User: The target is a glycerol-3-phosphate responsive antiterminator from Lachnospiraceae.

Target sequence: MERRKEREIRELLDGCPVIAAVKDAESLERGIHSDIPLVFVLFGDICSIEEIVEKLKEAGKTVFVHLDLIQGLSGREVAVDFLKARTKADGIISTKINVVNYAEQQGFYTVFRVFLVDTKAYETLVKQRKQIHMDVLEILPGVMPRVIKKLVQSFPIPVIASGLIMEKEDVIEGLKAGAMAISTTNIKVWEM

Starting binder: SLRRIARRWRKFSLDILEGILENLLIRYDATKGRESPIRRWILALIKIVKRLVEEKRREEARRR

A model of the two together, with the target as the first chain:
């Protein structure tokens, strides 16, 4: 109970309409030197993740780690324990409900990541929403304004959009649809 | 802090700032009713982005 998230997630996201999603060493370096305050880490391995997170934290960033993408970490609760013990990560991103729920219990900000490939994926998400202890819902692809709008109306927590963000206009459309932020690996979009 | 947000947002183009404003106005209307910390926070952000939009519109007019 001592690990309290210091800020309400909406205050963090409102300051950050574009989130830097880093996928390699180049984008990590660019993210460190950007003025984007929230960074999603989408790469690394069990040997490197501690250093990756430390570099970002030393640069003053809020850091969320996409646990599923860290090589050598399983999609299991013990991987959450590892990140808690060895890193100063602020949040955990996962596509797995058990990981998200456990990360929430461990005091992380939580992002549930969903690929909305069809209507069934959308319906499943809506049916399961109360079982997912998430601070943020992240949906892919990010260029579906009508779907974003429906989700924002259906969920009491922030919705962010990512995937296929190719131009500034994709960000603008997502924000106008009600996404609280847009996450992208596209460095050109970070510099709008 | 609001100052850091304003400094960051000043670097955005006009169309991004207008998108942020539209997003905030929708959310402000959705919280209509009693005053709340979240509603005050949104209002503060609206005031910031409105000022920045006006500044950018004047800047674009000068470039004509």
């Amino acid at each position: 109970m001592e690990r309290r998230k210091e800020r309400e997630i909406r205050e963090l996201l409102d300051g950050c309409p574009v989130i830097a999603a880093v996928k390699d060493a180049e984008s990590l370096e660019r993210g460190i030197h950007s003025d984007i305050p929230l960074v999603f880490v989408l790469f690394g391995d069990i040997c490197s993740i501690e250093e990756i997170v430390e570099k970002l934290k030393e640069a003053g960033k809020t850091v969320f780690v996409h646990l599923d993408l860290i090589q050598g970490l399983s999609g299991r609760e013990v991987a959450v324990d590892f990140l808690k013990a060895r890193t100063k990560a602020d949040g955990i991103i996962s596509t797995k409900i058990n990981v998200v729920n456990y990360a929430e219990q461990q005091g992380f900000y939580t992002v549930f990541r969903v690929f909305l490939v069809d209507t069934k994926a959308y319906e499943t998400l809506v049916k399961q929403r109360k079982q997912i202890h998430m601070d943020v819902l992240e949906i892919l692809p990010g260029v579906m304004p009508r779907v974003i709008k429906k989700l924002v109306q259906s969920f009491p927590i922030p919705v962010i959009a990512s995937g296929l963000i190719m131009e500034k206009e994709d960000v603008i459309e997502g924000l106008k649809a009600g996404a609280m932020a847009i996450s992208t690996t596209n460095i050109k979009v970070w510099e709008m | 802090s609001l100052r850091r947000i304003a400094r960051r947002w000043r670097k955005f183009s006009l169309d991004i700032l207008e998108g942020i404003l539209e997003n905030l106005l929708i959310r402000y209307d959705a919280t209509k009713g009693r005053e709340s910390p979240i509603r005050r926070w949104i209002l503060a952000l609206i005031k910031i982005v409105k000022r920045l939009v006006e500044e950018k519109r004047r800047e674009e007019a000068r470039r004509r």

Reply: All structures and shifts in binding described here are computed predictions, with no measurement to confirm them.

User: What does K47P do to the binder in the first round?

Reply: Predicted affinity increases, and K47P joins the baseline, the best design so far. Neither lysine nor proline at this spot in helix 3 keeps steady contact with the target. Elsewhere, binder Ile5 now rests against target Asp14 and binder Trp9 hydrogen-bonds to that residue's backbone, while binder Ile20 loses touch with target Pro17. Proline may adjust how the helices sit, but any such effect is indirect.

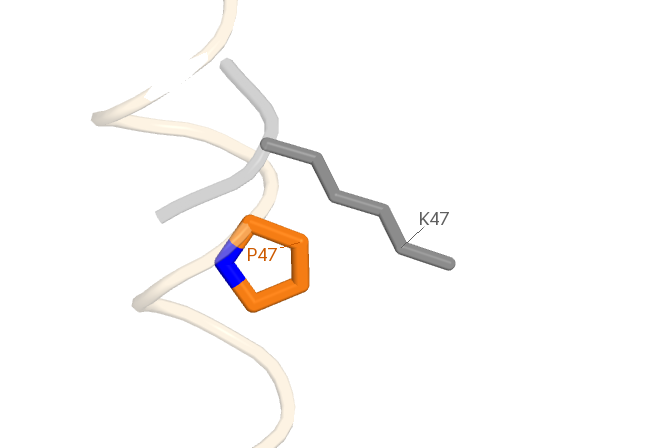
K47P is shown with the old side chain in gray and the new in orange; target residues, blue in other close-ups, are too distant to draw. In every panel, a dashed line is a polar contact in that particular model; some don't hold up in repeat predictions, and the text doesn't count them.

User: What about S13P/E22Q?

Reply: Predicted affinity rises, so both changes carry forward. In the binder's first loop, Ser13 hydrogen-bonds to target Lys168, whereas Pro13 only grazes target Lys168 and Met192. In helix 2, Gln22 lies against target Lys176 just as the glutamate does. The contacts don't explain the gain. Proline might stiffen the loop, but neither change can be credited alone.

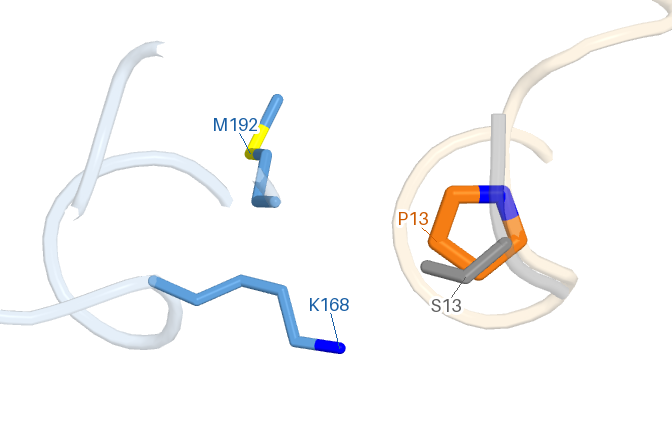
S13P is shown beside target Lys168 and Met192.

User: How does R27E fare?

Reply: Predicted affinity falls sharply, and the baseline keeps Arg27. This helix 2 arginine forms a salt bridge with target Asp14 and leans on target Met180. With glutamate, the binder has no reliable predicted placement. A likely reason is that reversing the charge turns attraction to Asp14 into repulsion.

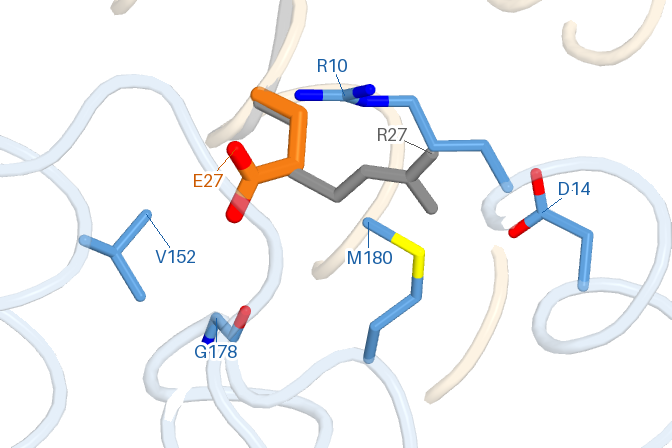
R27E is overlaid on the baseline pose, with target residues including Arg10, Asp14 and Met180.

User: What happens with N23S?

Reply: Predicted affinity increases, and Ser23 is kept. In binder helix 2, Asn23 hydrogen-bonds to the backbone of target Leu175, Gly178 and Ala179. Serine retains only the bond to Ala179, while still nestling against Leu175 and Gly178. Binder Ile20 regains target Pro17 and binder Ile26 meets target Gly178, although binder Arg4 also comes near the like-charged target Arg7. The smaller side chain may let the helix settle closer, repaying the lost hydrogen bonds with better packing.

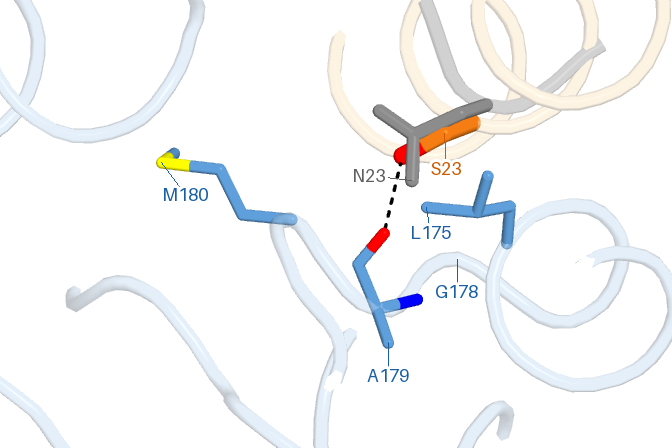
N23S is shown with target Leu175, Gly178, Ala179 and Met180.

User: And A30E?

Reply: There is a large decrease in predicted affinity, so Ala30 stays. This binder helix 2 residue only brushes target Val152 and Gln153, and the glutamate variant yields no dependable model of the complex. A longer, charged side chain may be hard to fit beside the valine, though such light contact leaves the cause uncertain.

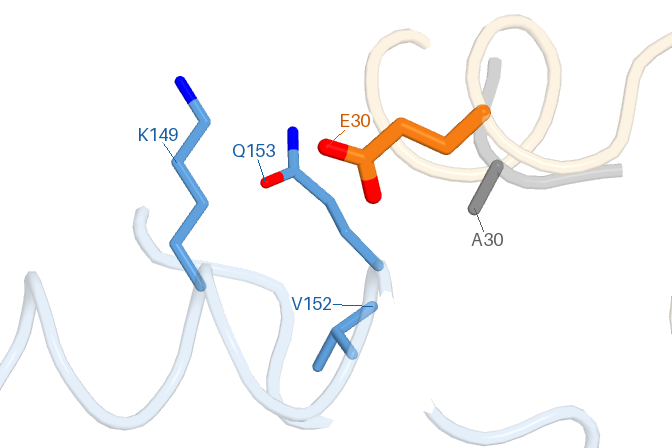
A30E is placed on the baseline pose near target Lys149, Val152 and Gln153.

User: What does the round with I16M show?

Reply: Predicted affinity is about the same, and the baseline retains Ile16. From binder helix 2, isoleucine sits against target Lys168, Ile172 and Met192. Methionine keeps Met192 but trades the others for target Pro17, Val171 and Leu175, while binder Ser23 loses its packing against target Gly178. This largely nonpolar patch seems to accept either hydrophobic shape.

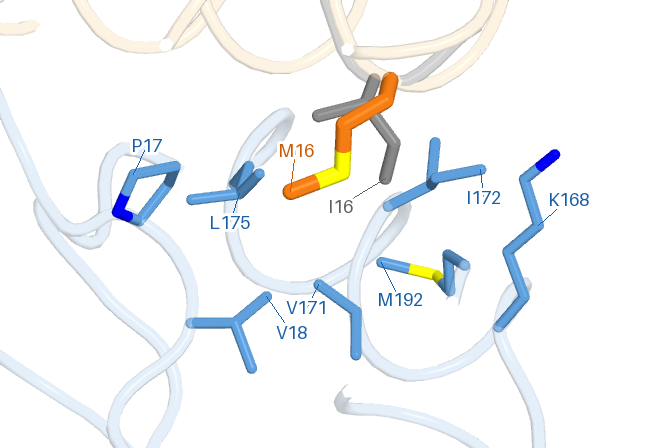
I16M is shown among target residues including Pro17, Lys168, Val171, Ile172, Leu175 and Met192.

User: How does K11Y compare with the baseline?

Reply: Predicted affinity falls steeply, and the change is dropped. Lys11, in binder helix 1, makes only glancing contact with target Asp35, yet the tyrosine variant cannot be placed on the target with confidence. Lysine may supply a useful attraction to the aspartate even at a distance, or the ring may fit poorly. The contacts don't settle which.

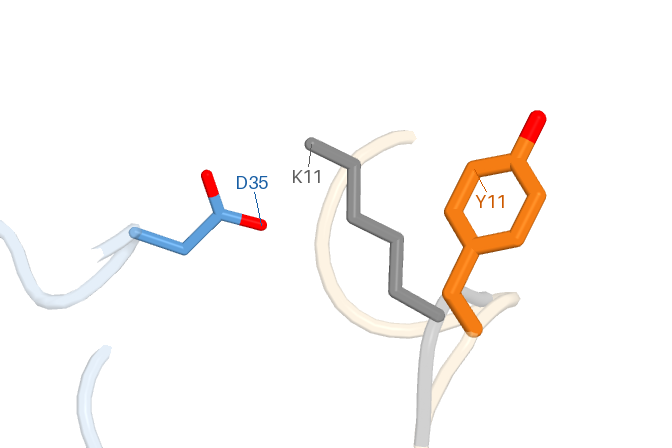
K11Y is overlaid on the baseline pose beside target Asp35.

User: What about I16D?

Reply: Predicted affinity decreases greatly, so Ile16 remains. The isoleucine packs against target Lys168, Ile172 and Met192, while aspartate leaves the binding arrangement unresolved. The nearby lysine might look like a partner for an acid, but burying a short, charged group among nonpolar side chains is costly. Together with the tolerated methionine, this suggests that binder position 16 needs to be hydrophobic.

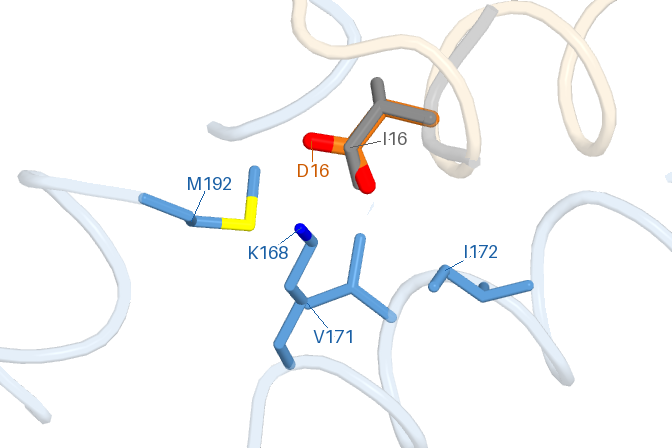
I16D is laid on the baseline pose with target Lys168, Val171, Ile172 and Met192.

User: What comes of I26W?

Reply: It brings a large fall in predicted affinity and is not kept. Ile26, in binder helix 2, rests on target Ala177 and Gly178. Those residues are so small that the isoleucine probably lies near the target's backbone, with little room for a bulky indole ring. That is an inference, since no trustworthy pose emerges for tryptophan.

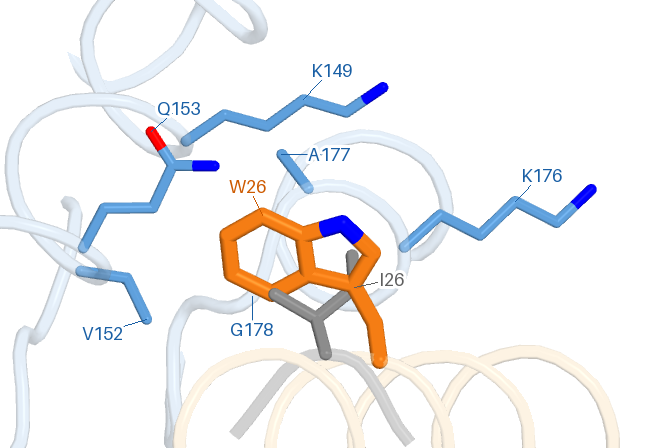
I26W is shown with target residues including Lys149, Val152, Ala177 and Gly178.

User: How does G19A/I38V do?

Reply: Predicted affinity rises, and both changes enter the baseline. In binder helix 2, Gly19 scarcely reaches target Leu175 and Lys176, whereas Ala19 tucks against target Ile172 and Leu175. In helix 3, Val38 preserves the isoleucine's contact with target Arg10. Alanine's methyl group plausibly fills a small nonpolar gap and steadies the helix, but this round cannot separate its contribution from the valine's.

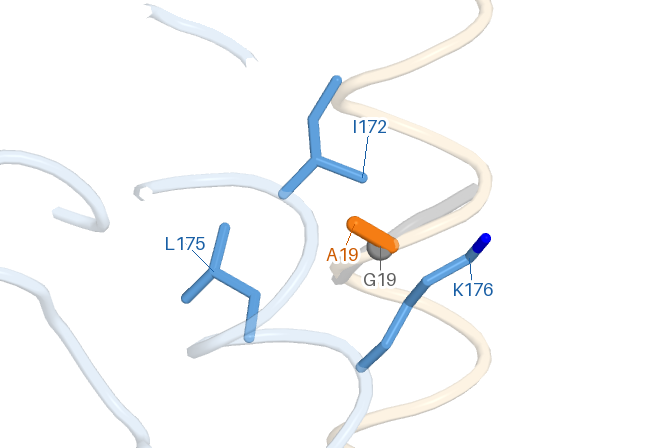
G19A is shown with target Ile172, Leu175 and Lys176.

User: And E35D/W41H?

Reply: Predicted affinity holds roughly level, and the baseline stands. Binder position 35, in the second loop, has no lasting target contact with either acid. In helix 3, Trp41 lies against target Arg10 and Glu11 and hydrogen-bonds to target Asp14, and histidine keeps only that bond. Meanwhile, binder Ile5 gains contact with target Glu11, and binder Arg4 is no longer close to target Arg7. These shifts may offset the lost packing, or the hydrogen bond may be what matters most here.

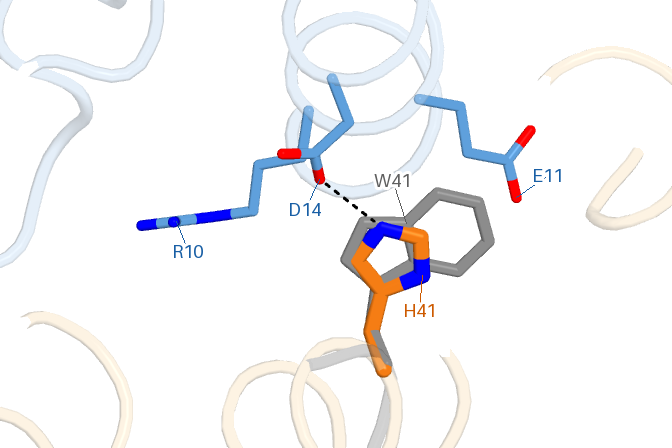
W41H is shown with target Arg10, Glu11 and Asp14.

User: What does A19K do?

Reply: Predicted affinity decreases sharply, so the binder keeps Ala19. Alanine fits against target Ile172 and Leu175, while the lysine variant has no convincing modelled position. A nonpolar space that accommodates glycine or alanine is probably too tight for a long side chain and a poor home for its charge.

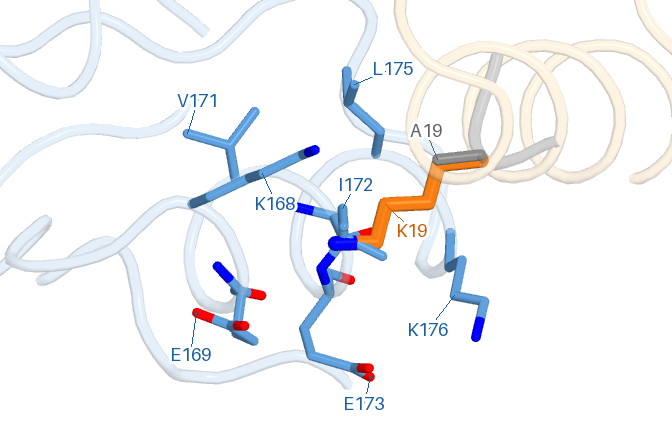
A19K is overlaid on the baseline pose among target residues including Ile172, Leu175 and Lys176.

User: What happens with R34I/E35D?

Reply: Predicted affinity barely moves, and neither change is adopted. Both positions lie in the binder's second loop and make no persistent contact with the target before or after, which may be why even removing a charge matters little.

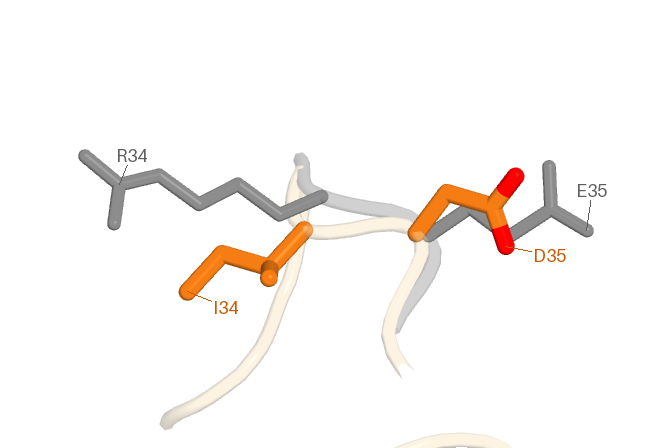
R34I/E35D is shown with no target residue near enough to draw.

User: And E35D by itself?

Reply: Predicted affinity is essentially unchanged, so Glu35 stays. The change shortens a binder loop side chain while preserving its charge, and neither version engages the target steadily.

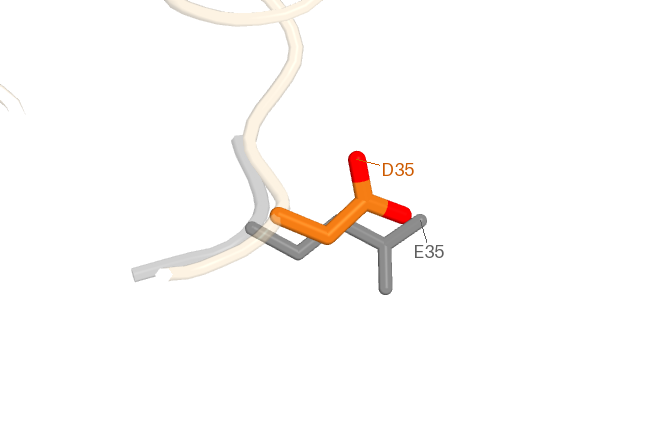
E35D is shown with no target residue within drawing range.

User: How does L24V/R27Y fare?

Reply: Predicted affinity falls a long way, and both helix 2 changes are discarded. Binder Leu24 lightly touches target Asp14, while Val24 grazes target Arg10. Tyr27 gives up the arginine's salt bridge to target Asp14 and its contact with Met180, instead meeting target Val152 and hydrogen-bonding to the backbone of target Pro156. The binder shifts, its Trp9 and Trp41 lose their hydrogen bonds to Asp14, and its Val38 leaves Arg10. As with R27E, losing the salt bridge is a plausible cause, though L24V may contribute.

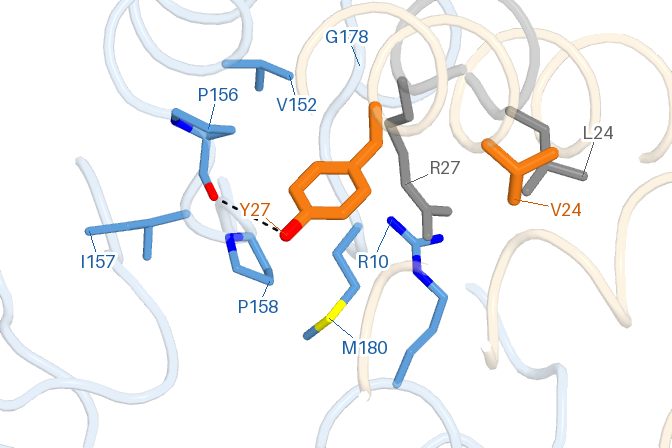
L24V/R27Y is shown with target residues including Arg10, Val152, Pro156 and Met180.

User: Which design is best overall?

Reply: The binder carrying S13P/G19A/E22Q/N23S/I38V/K47P comes out on top, with a large increase in predicted affinity over the start and a confidently modelled interface.

Final sequence: SLRRIARRWRKFPLDILEAILQSLLIRYDATKGRESPVRRWILALIPIVKRLVEEKRREEARRR

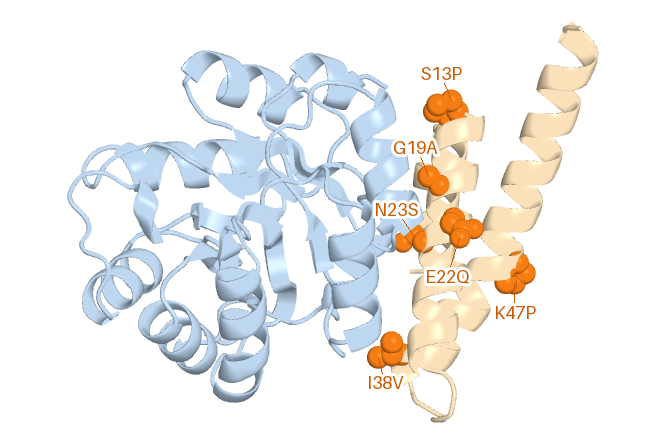
The final complex is shown with the target in pale blue, the binder in pale orange and the side chains that differ from the start as orange spheres.

User: What does this target want from a binder?

Reply: The predictions favor a binder that surrounds target Asp14, with a salt bridge from Arg27, hydrogen bonds from Trp9 and Trp41, and packing from Ile5 and Leu45. Histidine at binder position 41 keeps its bond and appears tolerated. Binder Arg8 adds hydrogen bonds to the backbone of target Gly15 and Asp35, and lysine is strongly preferred to tyrosine at binder position 11.

They also favor a close fit along binder helix 2. That means a hydrophobic isoleucine or methionine at 16 against target Met192, a small alanine at 19 against target Ile172 and Leu175, a compact serine at 23 bonding to the backbone of target Ala179, and isoleucine at 26 over target Ala177 and Gly178. Binder Phe12 and Ile20 cover target Pro17. Binder Pro47 is favored without steady target contact, while the changes tried at loop positions 34 and 35 make little difference.

The predictions argue against giving up the binder's Arg27, putting an acid at 16 or 30, placing a long charged side chain at 19, or adding a bulky ring at 26.